# Fitting a helical minibinder to a tetratricopeptide repeat protein

A surface that mixes charged groups with exposed hydrocarbon poses a chemical problem: a binder must cover the nonpolar parts while leaving the polar ones with water or a suitable partner. The target here, a tetratricopeptide repeat protein from Calditrichota, has such a site. Its helices display tyrosines, a leucine, an alanine and an arginine, while nearby loops add aspartates, a glutamine and another arginine.

Target sequence: MSEMLGNRYFLARQFDKALQYFETALEQAPDNYRIKKRLIICYVYVGQIERALSFFYDIVKVDPFIIINTDPYYDDCPCLDMIPDWESRLNGEASKKEIYETLGMLYLFCERKKSIEYFRKALNETSYKATINSILKRLNALNTMKSHL

Starting minibinder, 90 residues: MSRRLTREEREELMKEVYRRFSRVLIPLMARALELGDDELMRELIYFRHSFKKRLRELMRSPESTEEDFEELLREAMEILEEFAERIERQ

Modelled complex:
């Protein structure tokens, strides 16, 4: 099964291979949010930030808790490893557009406040203002919402 | 004076222990995938799940000590070494 192999490669941190299997599995199940969630990480890894943002927005429109409820330590989310690498790029690159967009996405897996902070920074430079404003509106509304039982 | 670890201290120990475990486990999973050994891969996935469950139980117990966390990790590392030896025999 393509999803099963995608998950195995994902656990082994072979994201380029996981990506191929997840794309195949998604063709058979286009609304599988487990696959879309992991595809965000795979697309960030291979540098396809626009595609990562598209899947991220699809999830946030439906239910941002699909990402927020990730346990980075128990679910073996690679965001903890990827975040320092992306943050180090802020010191050396002239254009910070994709860095802010990427950190906004990655931080939602582990720290909502920093996700919001980075998406706000992205608004100054992004080509995707409408999308990022919609993400921020959705995430900021959570301040008045409680977790489900 | 003997003192219990706080919940925050237990959470930090849990995170550190799991990180150390994962650093050894992930290469073994990559080797199992390279070999195409589906049974070995299933056993590694099951062991990962079992270890995470025991680690969470330690974190939730207010009586858990640093030694309890280190002993759990030591036991897990012995088992991971056995997995590594199976891989080397292939």
């Amino acid at each position: 099964m393509s999803e099963m192999l995608g998950n195995r490669y994902f656990l082994a941190r072979q994201f380029d291979k996981a990506l191929q299997y997840f794309e195949t599995a998604l063709e058979q199940a286009p609304d599988n949010y487990r696959i879309k969630k992991r595809l965000i990480i795979c697309y960030v890894y291979v540098g396809q930030i626009e595609r990562a943002l598209s899947f991220f927005y699809d999830i946030v429109k439906v239910d941002p808790f699909i990402i927020i409820n990730t346990d980075p330590y128990y679910d073996d989310c690679p965001c903890l490893d990827m975040i320092p690498d992306w943050e180090s790029r802020l010191n050396g690159e002239a254009s910070k557009k994709e860095i802010y967009e990427t950190l906004g996405m990655l931080y939602l897996f582990c720290e909502r406040k920093k996700s919001i902070e980075y998406f706000r920074k992205a608004l100054n430079e992004t080509s995707y203002k409408a999308t990022i404003n919609s993400i921020l509106k959705r995430l900021n509304a959570l301040n008045t919402m409680k977790s489900h039982l | 004076m003997s003192r219990r670890l706080t919940r925050e201290e237990r959470e930090e120990l849990m995170k550190e222990v799991y990180r150390r475990f994962s650093r050894v486990l992930i290469p073994l999973m990559a080797r199992a995938l390279e070999l195409g050994d589906d049974e070995l891969m299933r056993e590694l996935i099951y062991f990962r799940h079992s270890f995470k469950k025991r680690l969470r139980e330690l974190m939730r117990s207010p009586e858990s000590t640093e030694e309890d966390f280190e002993e759990l990790l030591r036991e897990a590392m012995e088992i991971l070494e056995e997995f590594a030896e199976r891989i080397e025999r292939q």

All structures and binding effects described here are predicted by computation, not measured by experiment. Each candidate is made by mutating the running best, initially the starting design, and is compared with it. Target residues are always labelled as such; all others belong to the binder.

## Helix 1 and the surface around target R8

Candidate 1 carries I26V, which is predicted to be neutral. Isoleucine 26, in helix 1, rests against target A12 and R13, and valine reaches both despite having one carbon fewer. That carbon appears dispensable, but removing it offers no advantage, so the starting design remains the running best.

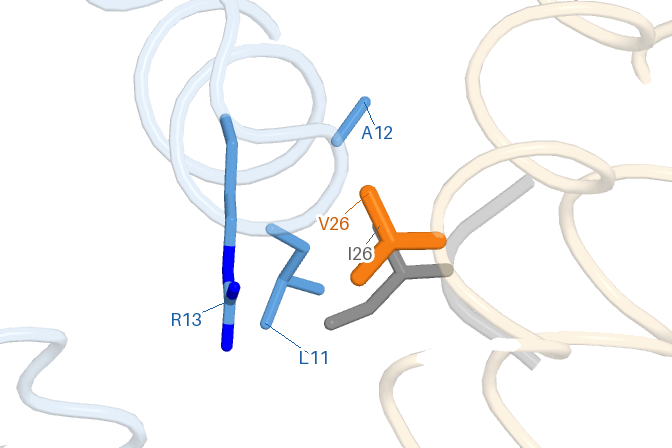
I26V beside target L11, A12 and R13, with the old side chain in gray, the new one in orange and target residues in blue. Dashes in these pictures mark polar contacts in a single prediction; the discussion ignores those that don't recur across predictions.

Candidate 2 introduces L33V, and predicted binding is far weaker. Leucine 33, farther along helix 1, lies against target R8 and Y9, whereas valine reaches only the tyrosine. I26 also loses target A12, and M14 and R56 lose target Y74. The shorter, β-branched side chain may alter how the whole binder sits. Leucine is retained.

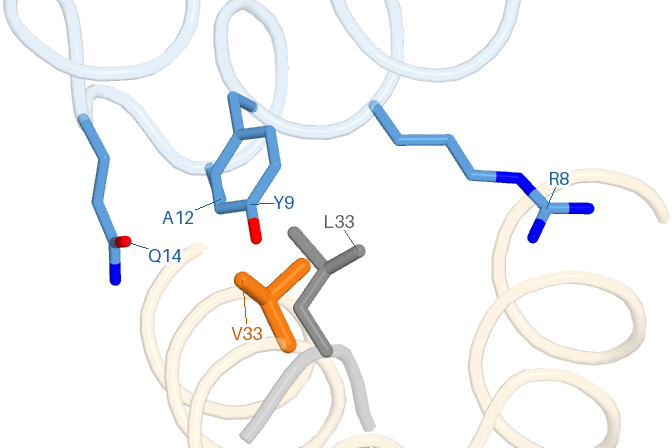
L33V with target R8, Y9, A12 and Q14.

Candidate 3 combines R19K and R42Q, leaving predicted affinity about the same. Neither residue at position 19 makes a steady target contact. In helix 2, R42 holds a positive charge near target R8, and glutamine removes that charge while only grazing the target arginine. Relieving the likely repulsion seems insufficient here, and neither mutation is kept.

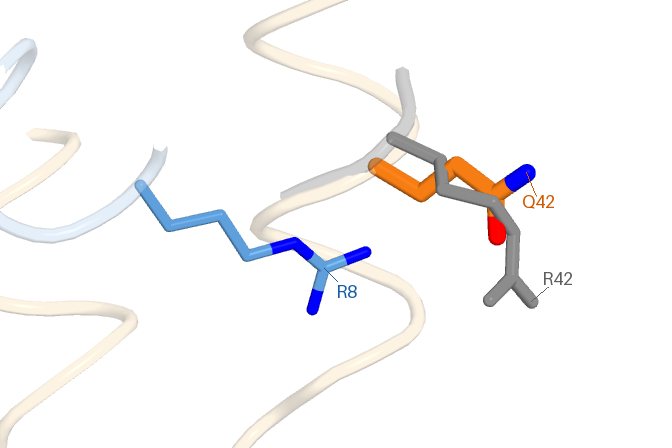
R42Q next to target R8.

## Target Y73, Y74 and the patch around target L11

In candidate 4, K15Y and R56K together are predicted to be tolerated, without benefit. Tyrosine 15 leans on target Y73, as the lysine did. At position 56, contact with target Y74 gives way to glancing approaches to target D71 and Y73. The added ring finds no new partner, and the running best stands.

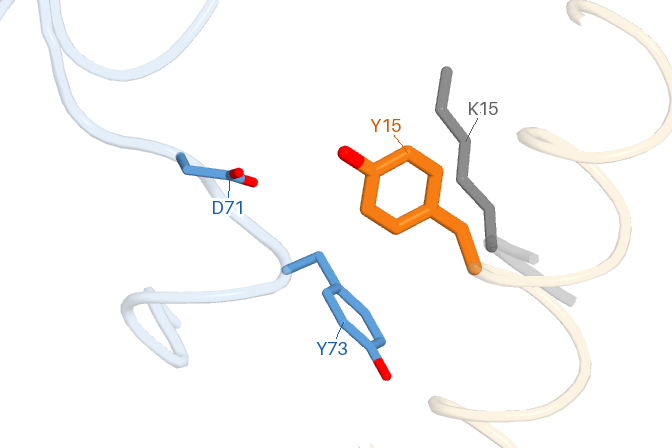
K15Y near target D71 and Y73.

Candidate 5 pairs L33I with I45V and is predicted to bind far worse. In the running best, L33 covers target R8 and Y9, and I45 in helix 2 meets target L11. The candidate cannot be placed reliably on the target, so its contacts offer no explanation and the loss cannot be assigned to either mutation. Both are discarded.

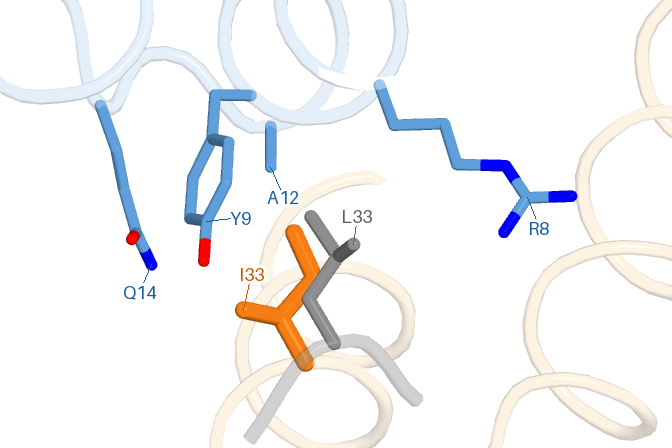
L33I shown with target R8, Y9, A12 and Q14.

Candidate 6, with K15I and M29I, has much lower predicted affinity and is set aside. Position 15 still touches target Y73, while position 29 keeps target L11 and adds target A12. Nearby, R48 replaces I45 against target L11. These modest changes do not explain so large a loss, although placing two β-branched residues in helix 1 could carry a structural cost.

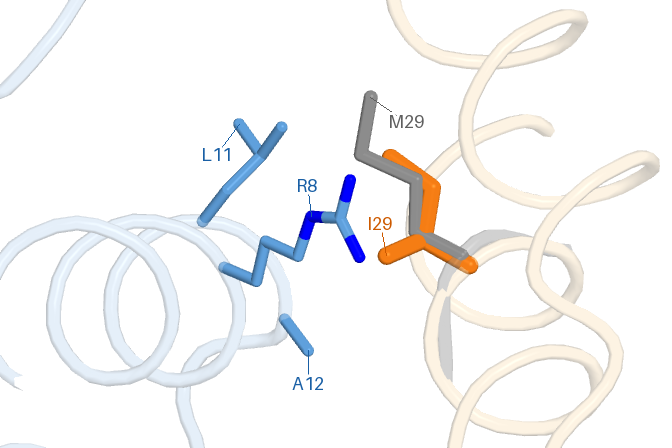
M29I alongside target R8, L11 and A12.

## The binder's N-terminal loop and helix 2

Candidate 7 makes the mutation T6S, with essentially no change in predicted binding. Residue 6 lies in a loop, where neither threonine nor serine steadily contacts the target. Elsewhere, K52 gains contact with target Y73 and M14 loses target Y74, with no evident net effect. Threonine stays.

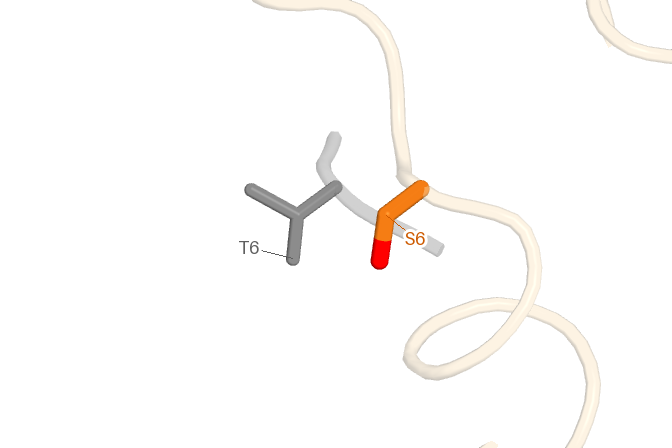
T6S, with no target residue close enough to be drawn.

Candidate 8 contains M41W, predicted to be neutral. Methionine 41 in helix 2 lies along target R8; tryptophan preserves this and extends to target L11. However, I45 loses its contact with that leucine, so the large ring may simply take over surface that was already covered. The mutation is not carried forward.

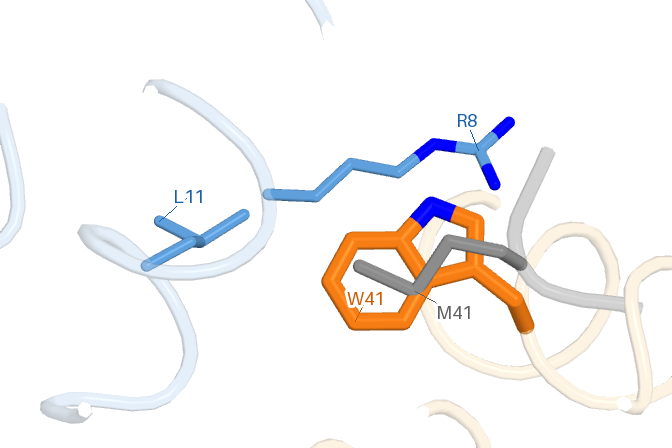
M41W with target R8 and L11.

## The target segment from D71 to D76

Candidate 9 brings together M14Y and R42S, and predicted affinity is higher. Methionine 14 in helix 1 touches only target Y74. Tyrosine lies against both target Y73 and Y74 and hydrogen bonds to the latter's backbone, as its combination of ring and hydroxyl allows. Serine 42 replaces the like charge near target R8 with a hydrogen bond to it.

Elsewhere, R19 gains a salt bridge to target D81, while Y18 loses its hydrogen bond to target D76. Both mutations are chemically plausible contributors, and their effects cannot be separated. This candidate becomes the running best.

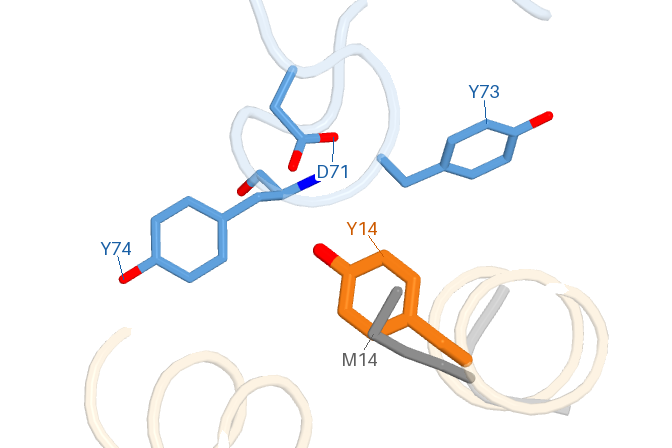
M14Y among target D71, Y73 and Y74.

Candidate 10 adds R48H, which is predicted to be advantageous. Arginine 48 in helix 2 forms a salt bridge with target D76 in the starting design, but in the running best it merely brushes that residue and its surroundings. Histidine makes a hydrogen bond to the aspartate, suggesting that a compact donor fits this space better than a long, flexible cation.

Y18 also gains hydrogen bonds to target D76 and the backbone of target Y73, although the R19 salt bridge and Y14's bond to the target backbone disappear. R48H joins the running best.

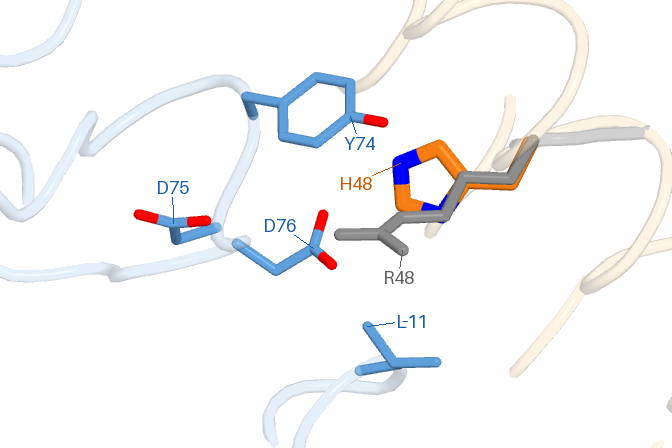
R48H with target L11, Y74, D75 and D76.

## Helix 1 opposite target Y9 to Q14

For candidate 11, which carries I26Y and A30V, predicted binding is much weaker. Tyrosine 26 hydrogen bonds to target R13 and D76 but gives up isoleucine's contact with target A12. Valine 30 presses against target Q14, which alanine scarcely reaches. Meanwhile, Y14 loses target D71 and Y18 loses its bond to the backbone of target Y73. The added bulk may displace the helix, gaining local contacts at the expense of distant ones. Neither mutation is kept.

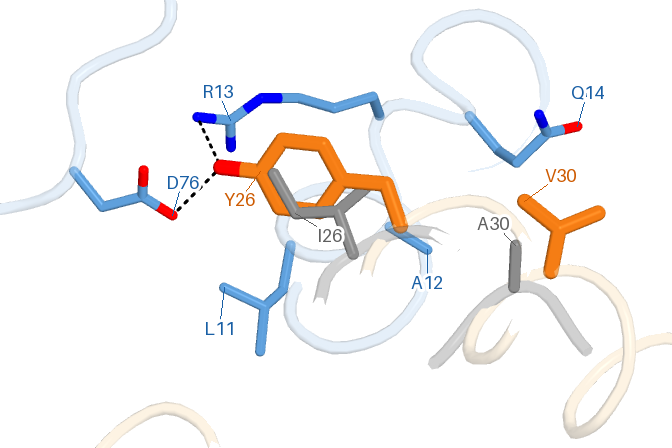
I26Y and A30V facing target L11, A12, R13, Q14 and D76.

Candidate 12 couples A30V with L33P, a combination predicted to be severely damaging. The original alanine sits lightly by target A12 and Q14, and the leucine meets target R8 and Y9; after mutation, no dependable bound arrangement emerges. Proline lacks the amide hydrogen used in helical bonding and is a reasonable suspect, though valine may contribute. The running best is unchanged.

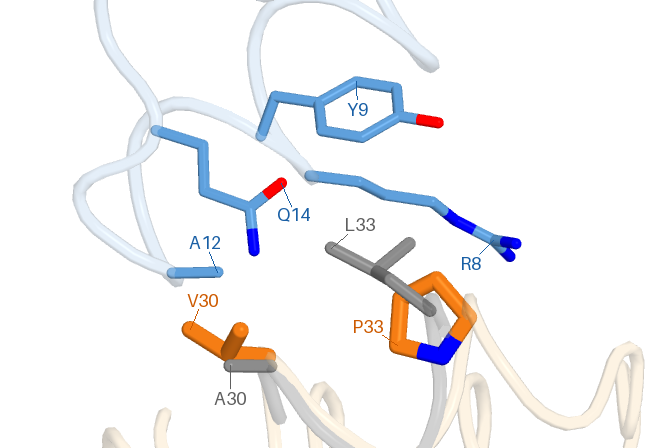
L33P and A30V laid onto the earlier design's pose, beside target R8, Y9, A12 and Q14.

Candidate 13 has L33I and H48R and is predicted to bind much worse. Isoleucine keeps target Y9 but loses target R8. Arginine 48 forms a salt bridge with target D76, yet Y18 loses its hydrogen bonds to that aspartate and the backbone of target Y73. Because H48R reverses a favorable mutation, isoleucine cannot take all the blame. L33 and H48 both remain.

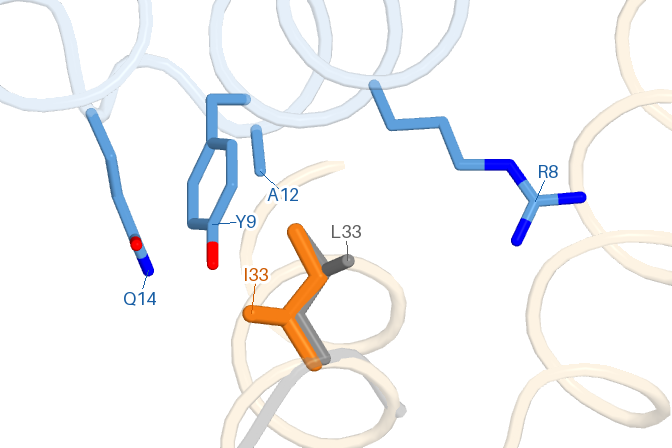
L33I opposite target R8, Y9, A12 and Q14.

## The edges of the helix 1 interface

Candidate 14 introduces E11L, and predicted affinity hardly moves. Both glutamate and leucine only skim target L149, at the end of the target chain. So marginal a contact probably buries too little surface to reward a hydrophobic residue, and glutamate is retained.

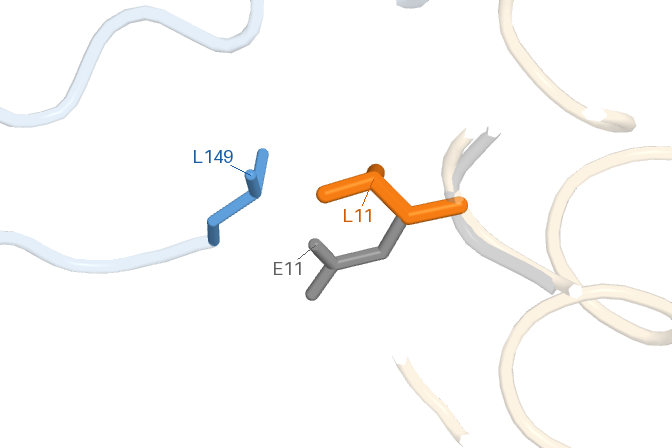
E11L near target L149.

In candidate 15, F21K and A30Q are together predicted to be beneficial. Position 21 has no steady target contact before or after. Glutamine 30 reaches farther than alanine, settling against target A12 and hydrogen bonding to its backbone. H48 also fits more closely against target D76, while L33 loses target R8. Glutamine offers the more visible explanation, but an indirect effect of F21K cannot be excluded. Both mutations enter the running best.

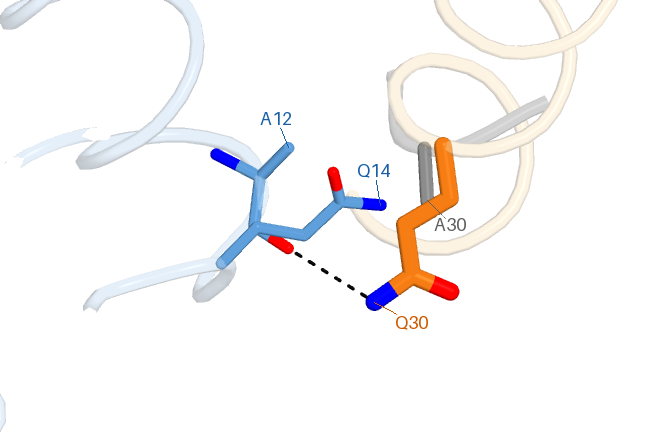
A30Q beside target A12 and Q14.

Candidate 16 reverses a charge with R19E, which is predicted to be neutral. Arginine hydrogen bonds to target Y73, whereas glutamate simply rests against it. Neither that bond nor the positive charge appears essential, and the running best keeps R19.

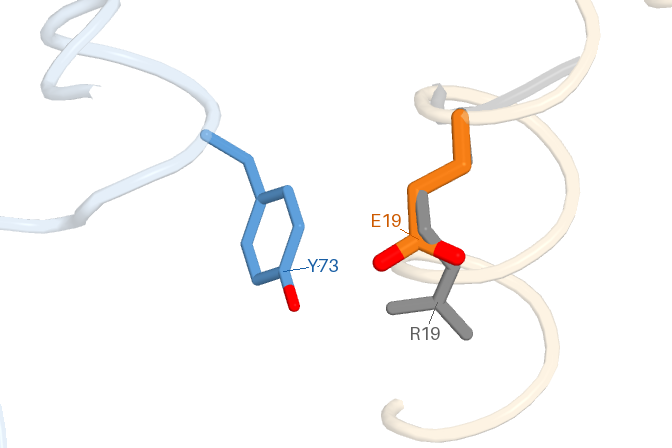
R19E with target Y73.

Candidate 17, R23K, is predicted to bind about as well as the running best and is not adopted. Neither side chain engages the target steadily, and the positive charge is conserved, so there is little reason to expect a difference.

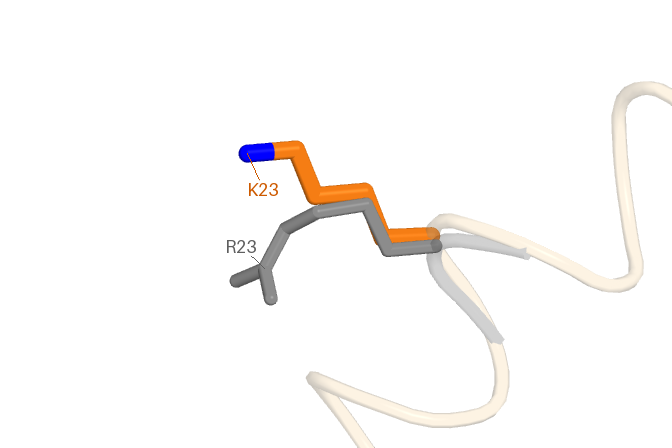
R23K, with no target residue near enough to show.

## The two ends of the site, at target Y9 and D71

Candidate 18 combines Y14R and L33E, and predicted affinity is far lower. Arginine 14 forms a salt bridge with target D71 and still touches target Y73, but lacks tyrosine's bond to the backbone of target Y74. Glutamate 33 exchanges leucine's contact with target Y9 for a salt bridge to target R8, while S42 loses its bond to that arginine. The new ion pairs may not repay the lost contacts and the cost of stripping water from charges. Both mutations are dropped.

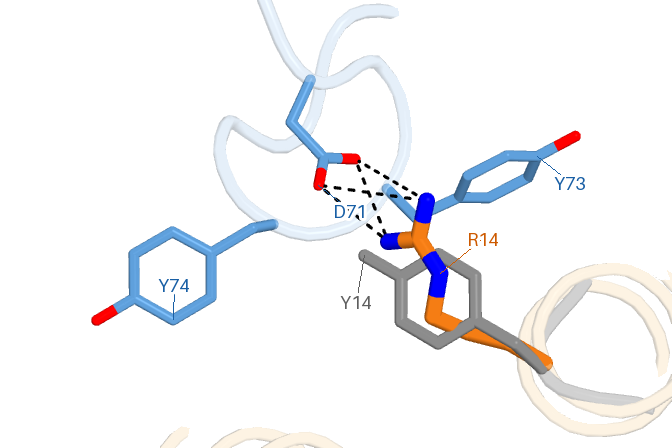
Y14R among target D71, Y73 and Y74.

Candidate 19 carries L33W and R56K, predicted to be strongly deleterious. Tryptophan still meets target Y9, and lysine 56 keeps target Y74 while adding a salt bridge to target D71. However, Q30 no longer nestles against target A12, and D38 loses its salt bridge to target R8. Since R56K is tolerated in candidate 4, albeit in a different setting, crowding by tryptophan is the likelier cause. Neither mutation is kept.

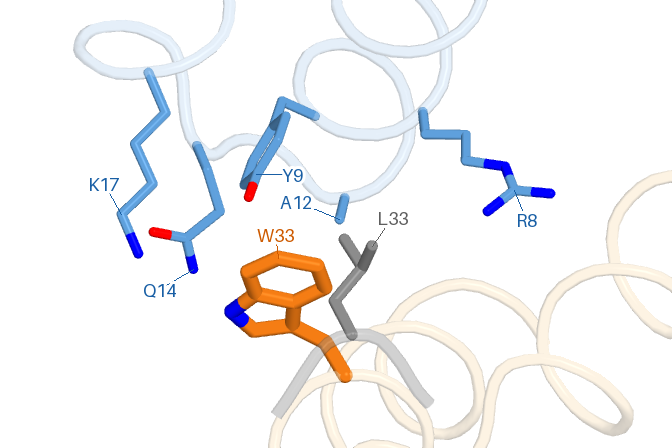
L33W with target R8, Y9, A12, Q14 and K17.

## The whole interface

The best design overall is candidate 15, which carries M14Y, F21K, A30Q, R42S and R48H. Its interface is modelled with confidence, and its predicted binding is far stronger than that of the starting design.

Final sequence: MSRRLTREEREELYKEVYRRKSRVLIPLMQRALELGDDELMSELIYFHHSFKKRLRELMRSPESTEEDFEELLREAMEILEEFAERIERQ

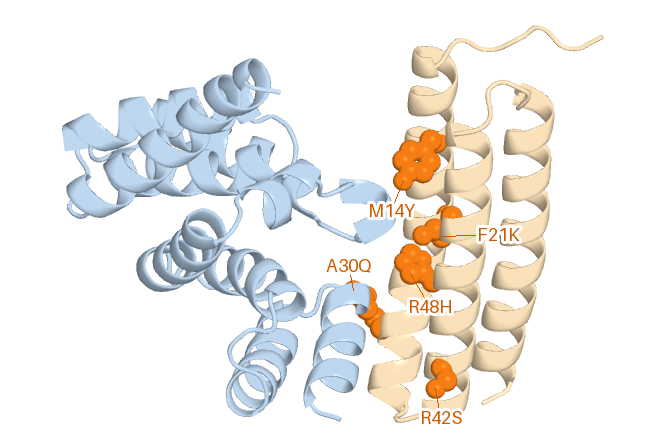
The final complex, with the target in pale blue, the binder in pale orange and side chains that differ from the start as orange spheres.

Along the target segment from D71 to D76, the predictions favor rings that can also form hydrogen bonds. Y14 engages target D71, Y73 and the backbone of Y74, while Y18 and H48 share target D76. Histidine is preferred to arginine at position 48. The long side chains of K15, K52 and R56 flank the target tyrosines, with K52 also pairing with target D76.

Around target R8 to A12, the favored design combines nonpolar side chains at 26, 29, 33, 41 and 45 with well-placed polar ones: aspartate 38 and serine 42 for target R8, and glutamine 30 for the backbone of target A12. Support for Y14, Q30 and S42 comes from paired mutations, so their individual contributions remain uncertain.

The predictions particularly favor keeping leucine at 33. Every candidate that replaces it fares far worse, although only valine is tested alone. They also disfavor the pairs I26Y with A30V and K15I with M29I, while the mutations tried at 6, 11, 19 and 23 make little difference. Salt bridges gained at the expense of close fit and existing hydrogen bonds are best avoided, since on this surface they accompany weaker predicted binding.